Side-chain substitutions in a nanobody against a GlcG/HbpS family heme-binding protein

The target, a GlcG/HbpS family heme-binding protein from Pseudomonadota: MMIEHEALYDLIAPYLDRQKAAAAPIAVAICDGHGDLLFFLRMPSVSLHSGVLAQNKAYTAARDRQATQAIGEWSRQSGRMLSYWSDPRFTGFAGGVPLWLQGQVVAAVGISGLSEAQDHELASEIISVLGTYLNR

The starting nanobody, numbered sequentially along its chain: QVQLVESGGGLVQAGGSLRLSCTASGRTFGVLAMAWFRQAPGKEREFLATVSLRGGVTYYMDSVKGRFTISRDKGKNTVYLQMDSLKPEDTAVYYCTADVLLEEFTLYWGQGTQVTVSS

Modelled complex:
Amino acid sequence: MMIEHEALYDLIAPYLDRQKAAAAPIAVAICDGHGDLLFFLRMPSVSLHSGVLAQNKAYTAARDRQATQAIGEWSRQSGRMLSYWSDPRFTGFAGGVPLWLQGQVVAAVGISGLSEAQDHELASEIISVLGTYLNR
Amino acid sequence: QVQLVESGGGLVQAGGSLRLSCTASGRTFGVLAMAWFRQAPGKEREFLATVSLRGGVTYYMDSVKGRFTISRDKGKNTVYLQMDSLKPEDTAVYYCTADVLLEEFTLYWGQGTQVTVSS
Repeated sequence: MMIEHEALYDLIAPYLDRQKAAAAPIAVAICDGHGDLLFFLRMPSVSLHSGVLAQNKAYTAARDRQATQAIGEWSRQSGRMLSYWSDPRFTGFAGGVPLWLQGQVVAAVGISGLSEAQDHELASEIISVLGTYLNR
Repeated sequence: QVQLVESGGGLVQAGGSLRLSCTASGRTFGVLAMAWFRQAPGKEREFLATVSLRGGVTYYMDSVKGRFTISRDKGKNTVYLQMDSLKPEDTAVYYCTADVLLEEFTLYWGQGTQVTVSS
């Protein structure tokens, strides 16, 4: 599934404007269904680690085909550490959400810089808008 | 099981304005983005605009940017489309959609409302 780069920028820019106006900066990443990066932006006041984390959240959600919130919950409930996975990019911090179309993950969004709950909510909002756009 | 009902369509002269509305009902827990599409006779369905759940984030296709305004009451399941500077090319059936929080992305569609712009 092909996503035009102008559309990605235009879809994300209003969220960045909102976060700037609210003094609540973020890093945002969007990847395709394989976890390959399509879009990344870190607002200047967000830590470098948050930028890496946003990318890993999108990557994890795409490759594991579930929200990173669910992975974090599984780790806490099972007592198993994420280091048991063979992929060092995987994260259980909430804020990565996949987009499912027709039984396939076709993209994922990763958000970092807010609380875990807020990162997840914002990623879900962006996924909803992206899914609506892609269903055109 | 979400039902969407559009209203506000009709006949209007070129240069005029219309305001469409759409309400989602039924199992509306988890409704996220809402959007407007249109389909003119003999043409493919066209996405126009979408608005986030909290109403503060919108996206518009270039064909309607500056003329149409999508809005939504914060956290509500009613969406509006204010259409200004209407042109005969805007004649179409206008459809409301809603995305509901589910594992698979699925848009729910209304039955549509006719907008006819006379020259």

The site comprised the target's helical stretches D10 to R18 and E121 to N135, with a strand carrying L99, W100 and L101. All three CDRs met this surface, as did the binder's framework residues F37, F47 and M61. Every structure and change in binding described here was computed, not measured. Each round was compared with the parent, the best design up to that point.

1. With R to S at position 54 and F to I at position 105, the binder was predicted to fall far below the parent. No reliable pose emerged. In CDR2, R54 had only grazed the target's R18, E121 and E125. In CDR3, F105 had lain against the target's L99, L101, S128, G131 and T132, its backbone hydrogen-bonded to W100. The two effects could not be separated here.

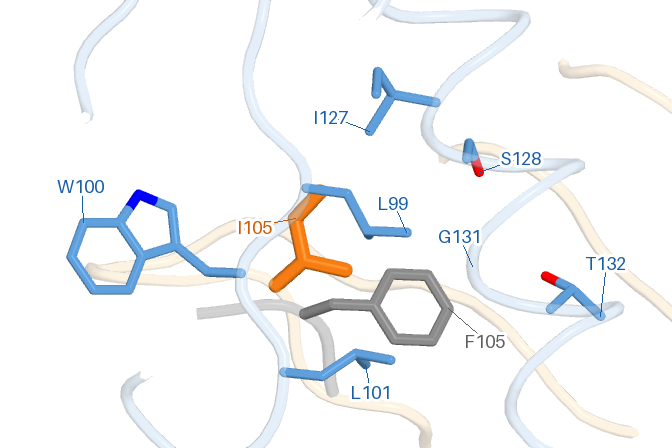
F to I at position 105, overlaid on the parent's pose near target L99, W100 and L101, with the old side chain gray, the new one orange and target residues blue. Here and below, any dashes link polar atoms that lie close in one sampled model; the discussion ignores those that don't recur across predictions.

2. Predicted binding after T to N at position 50 and E to Y at position 104 was sharply reduced. The complex could not be modelled with confidence. T50 in CDR2 had touched the target's V129, and E104 in CDR3 had hydrogen-bonded to the backbone of target Q102. Either substitution could have disturbed the fit.

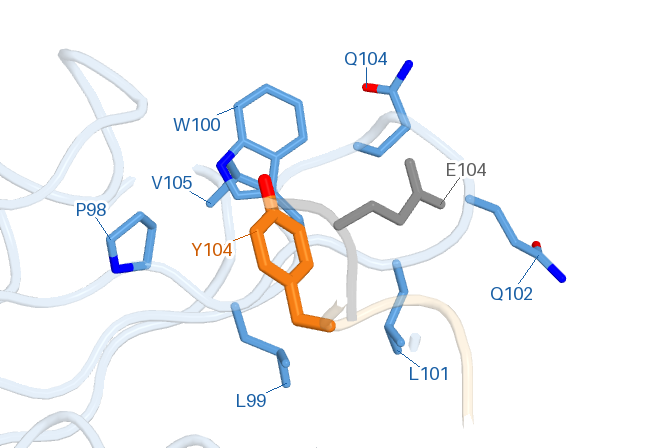
E to Y at position 104, overlaid on the parent's pose near target W100, L101 and Q102.

3. The model estimated that L to I at position 32 greatly diminished binding. L32 in CDR1 had rested on the target's S128. Isoleucine branches closer to the backbone, but without a dependable pose the contacts did not explain so large a loss.

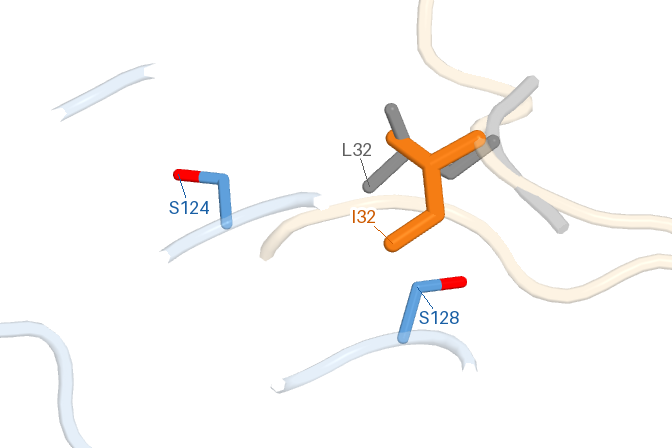
L to I at position 32, overlaid on the parent's pose beside target S124 and S128.

4. The variant with F to I at position 105 alone was predicted to bind far less strongly. Its placement was uncertain, and this substitution was thus enough to reproduce the loss in round 1. The flat phenyl ring probably covered the patch around target L99, L101 and G131 in a way that a smaller, branched side chain could not.

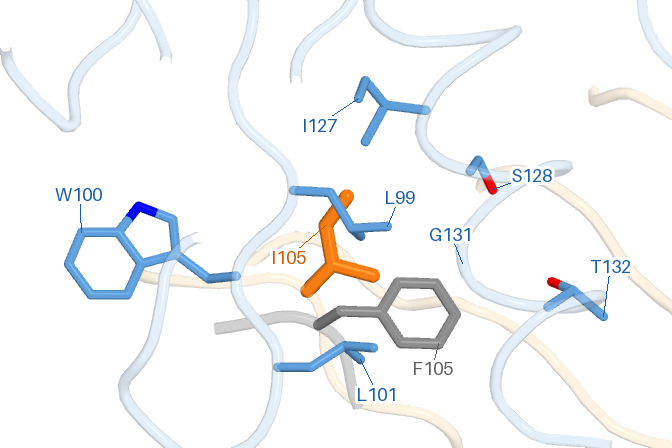
F to I at position 105, overlaid on the parent's pose among target L99, L101, G131 and T132.

5. With L to R at position 53 and E to G at position 103, the modelled interaction suffered severely. No convincing complex formed. L53 in CDR2 had made no consistent contact, and E103 in CDR3 had only brushed the target's W100, so the old contacts offered little explanation.

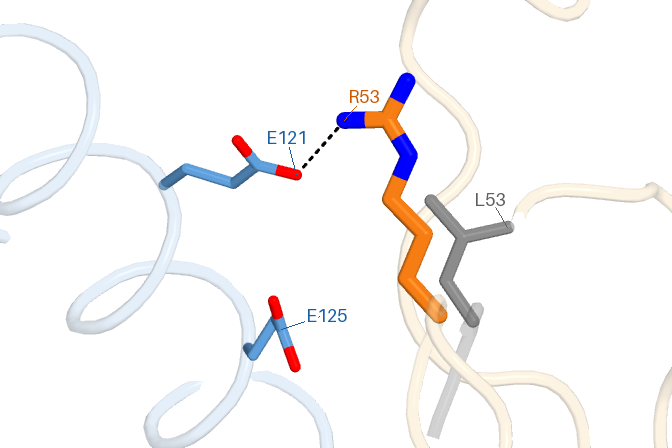
L to R at position 53, with target E121 and E125.

6. The predicted effect of L to Q at position 107 was strongly unfavorable. L107 in CDR3 had leaned on the target's N135, and the variant found no settled pose. Although glutamine can hydrogen-bond to asparagine, this position seemed to need a nonpolar surface.

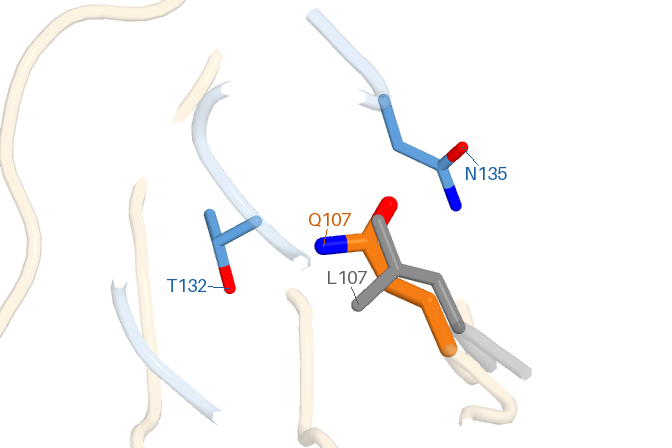
L to Q at position 107, with target T132 and N135.

7. With D to L at position 99, the binder was expected to underperform the parent badly. D99 in CDR3 had hydrogen-bonded to the target's S128, which a leucine side chain cannot do. Losing that bond may explain why the variant could not be reliably placed.

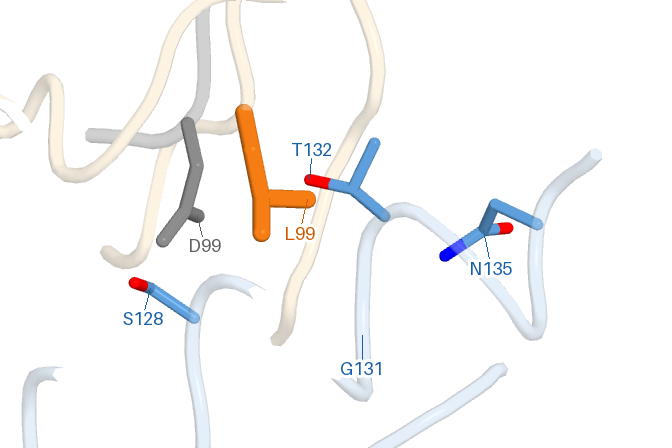
D to L at position 99, with target S128, G131 and T132.

8. Predicted binding after L to I at position 32 and R to K at position 54 was greatly improved. I32 kept the contact with target S128. K54 lay against target E121, a suitable partner for its positive charge, where arginine had hardly reached the surface, and the binder's S52 gained contact with target E125. Lysine was the only difference from round 3, so it accounted for the reversal, although it was never tested without I32. This variant became the parent.

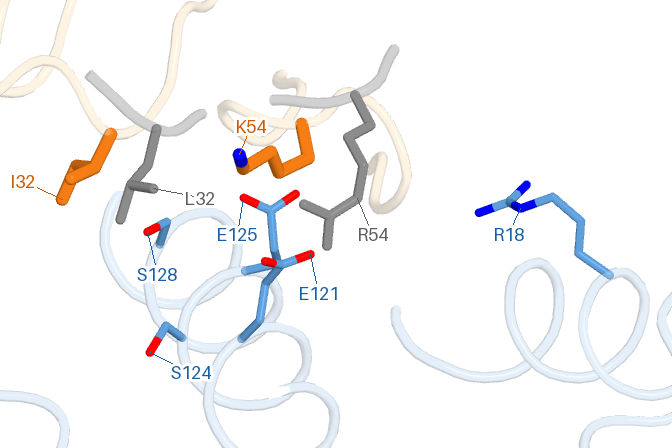
R to K at position 54 and L to I at position 32, with target E121, E125 and S128.

9. The model estimated that V to I at position 57 boosted binding. In the parent, this CDR2 valine had touched the target's Y15. Isoleucine also reached L122, E125, I126 and V129, suggesting that its extra carbon filled a largely nonpolar space between the helices. The binder's L53 gained a backbone hydrogen bond to target E125, and its D99 met target T132. The substitution was carried forward.

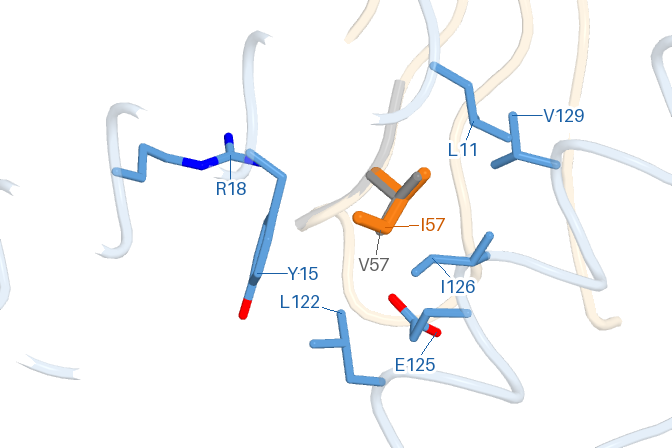
V to I at position 57, with target Y15, L122, I126 and V129.

10. The variant with G to S at position 55 and E to G at position 103 was predicted to bind more strongly. G55 in CDR2 had scarcely touched target E125, whereas serine hydrogen-bonded to it. G103 skimmed target W100, where the glutamate had lacked a stable contact. The binder's I32 gained contact with E125, and F37 and F47 with T132, while its A33 and T50 lost contacts. The new hydrogen bond was a plausible cause, but neither substitution was isolated. Both entered the parent.

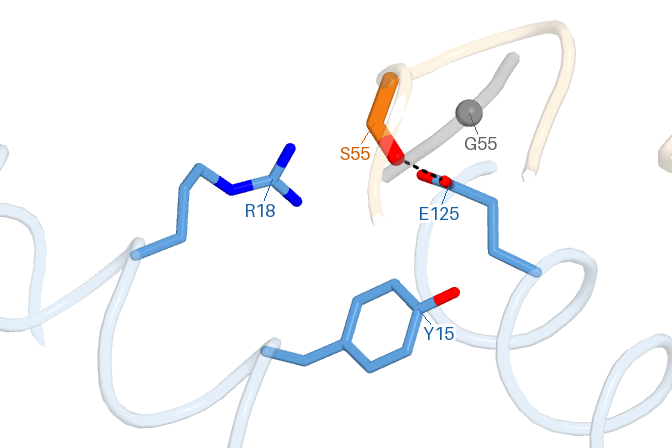
G to S at position 55, with target Y15, R18 and E125.

11. With S to T at position 52 and D to N at position 99, the modelled interaction suffered. S52 in CDR2 had hydrogen-bonded to target E125, but threonine merely pressed against it. N99 kept the bond to target S128 and added one to its backbone. That addition, and new bonds from the binder's S55 to target R18 and E125, apparently did not compensate.

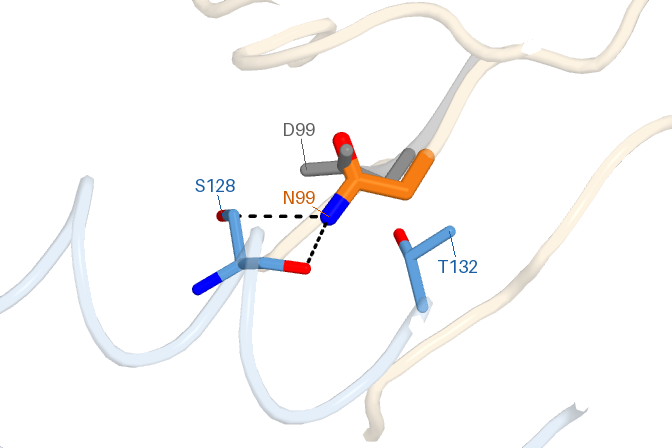
D to N at position 99, with target S128 and T132.

12. The predicted effect of D to N at position 99 and L to I at position 107 was roughly neutral, and the parent was retained. N99 hydrogen-bonded to target T132 instead of S128, and I107 preserved the contact with N135. The binder's S52 shifted its hydrogen bond to target Y15 but still touched E125. Set beside rounds 6 and 7, this suggested that position 99 needed polarity more than charge, and that position 107 accepted another aliphatic residue.

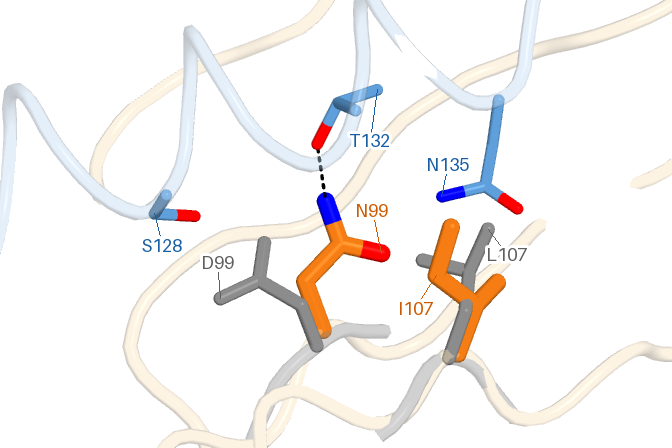
D to N at position 99 and L to I at position 107, with target S128, T132 and N135.

13. With S to T at position 52 and L to I at position 107, the binder was expected to underperform the parent. I107 still met target N135, while T52 again touched E125 without a hydrogen bond, and the binder's I32 lost contact with S128. Because both companion substitutions had been tolerated in round 12, threonine was the likelier cause here and in round 11.

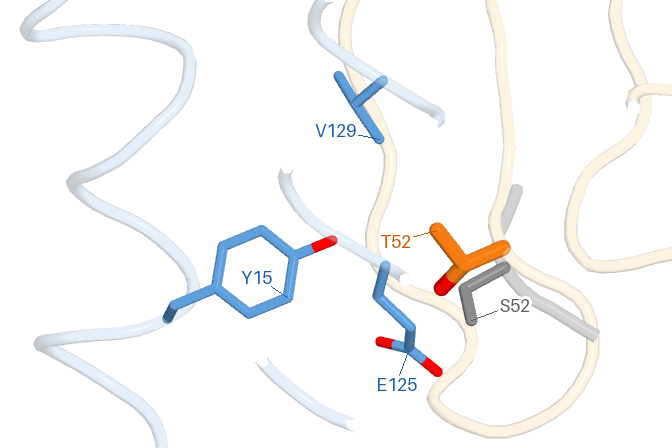
S to T at position 52, with target Y15, E125 and V129.

14. Predicted binding after A to L at position 33 and D to N at position 99 was essentially unchanged. A33 in CDR1 had made only glancing contact with target S128, whereas leucine covered S128 and V129. N99 stayed bonded to S128. The binder's F105 gained contact with target T132, but its Y59 lost Y133, so gains and losses may have cancelled. The parent was kept.

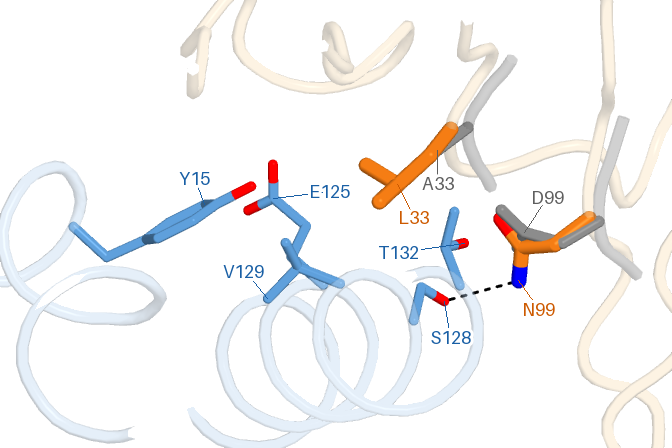
A to L at position 33 and D to N at position 99, with target S128, V129 and T132.

15. The model estimated that A to L at position 33 with S to T at position 52 greatly diminished binding. L33 again covered target S128 and V129, and T52 again lacked the hydrogen bond to E125. Two enlarged side chains may have crowded the same helix face, although the contacts did not account for the size of the drop.

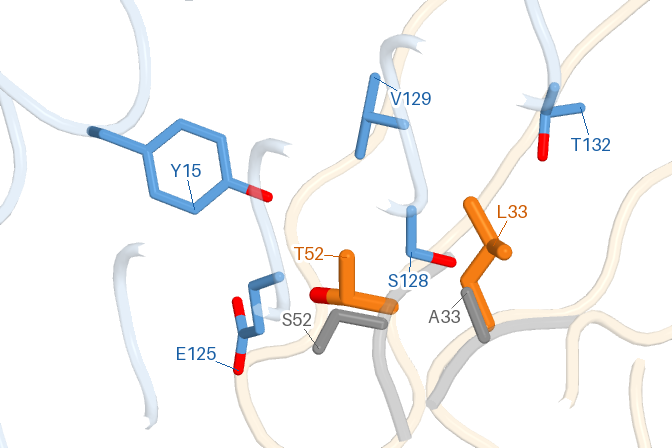
S to T at position 52 and A to L at position 33, with target E125, S128 and V129.

16. The variant with L to I at both positions 101 and 107 was predicted to bind about as strongly as the parent, which was retained. These CDR3 residues kept their partners, target S124 and I127 for position 101 and N135 for position 107. Nonpolar bulk seemed to matter more than branching at these sites.

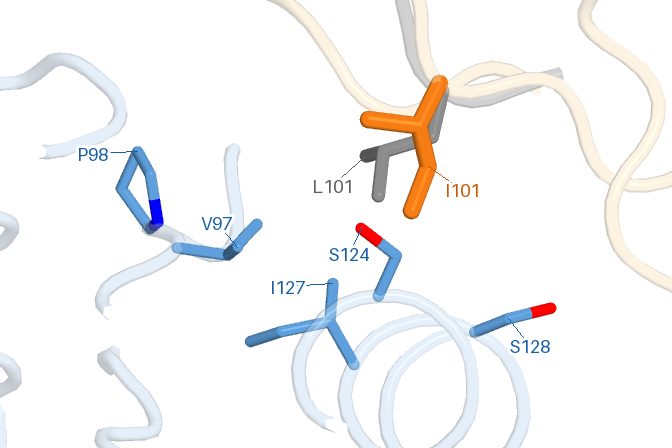
L to I at position 101, with target V97, S124 and I127.

17. With Y to N at position 59 and E to L at position 104, the modelled interaction suffered severely. No trustworthy pose remained. Y59 in CDR2 had spanned the target's D10, L11 and Y133, a surface that asparagine was probably too small to cover. E104 had rested on target W100, and its replacement could also have contributed.

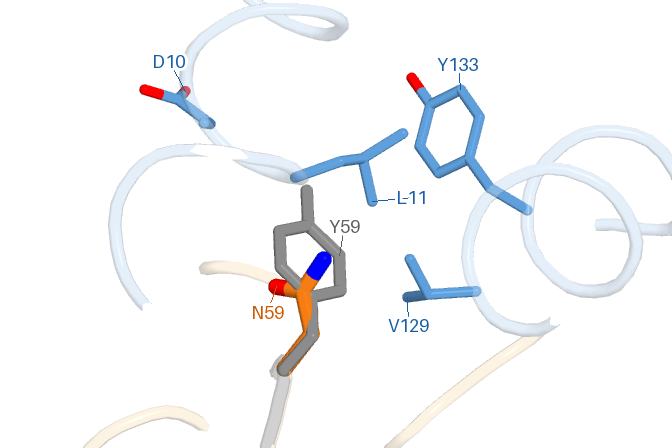
Y to N at position 59, overlaid on the parent's pose near target D10, L11 and Y133.

The best design came from round 10 and was predicted to bind far better than the starting nanobody, with a confidently modelled interface. It carried I32, K54, S55, I57 and G103: QVQLVESGGGLVQAGGSLRLSCTASGRTFGVIAMAWFRQAPGKEREFLATVSLKSGITYYMDSVKGRFTISRDKGKNTVYLQMDSLKPEDTAVYYCTADVLLGEFTLYWGQGTQVTVSS

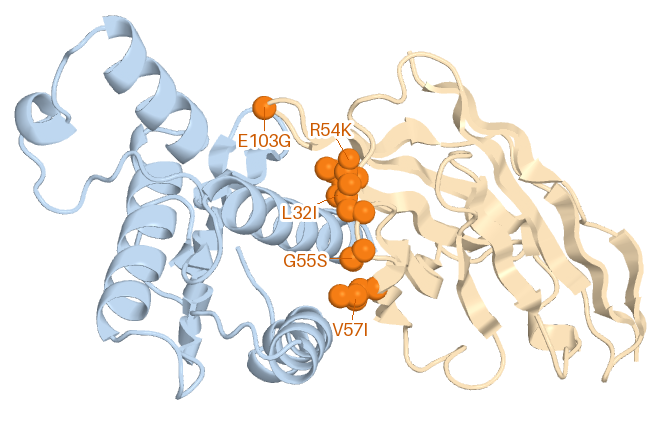
The final complex, with the target pale blue, the binder pale orange and the side chains that differ from the start as orange spheres.

Overall, the predictions favored polar side chains facing the middle of the target's E121 to N135 helix. Binder S52 and S55 hydrogen-bonded to target E125, with K54 alongside, and position 99 accepted aspartate or asparagine near target S128. Larger residues flanked these contacts: F105 on the patch around target L99 and L101, I57 against P14, Y15 and R18 in the final model, Y59 across D10, L11 and Y133, and the untested framework residues F37 and F47 around T132. Leucine or isoleucine suited binder positions 101 and 107.

The predictions argued against isoleucine at binder position 105, leucine at 99, glutamine at 107 and I32 alongside R54. Threonine at 52 also appeared harmful, though it was tested only in pairs. Replacing T50, L53, Y59 or E104 coincided with large predicted losses, but the blame could not be assigned to any one of them.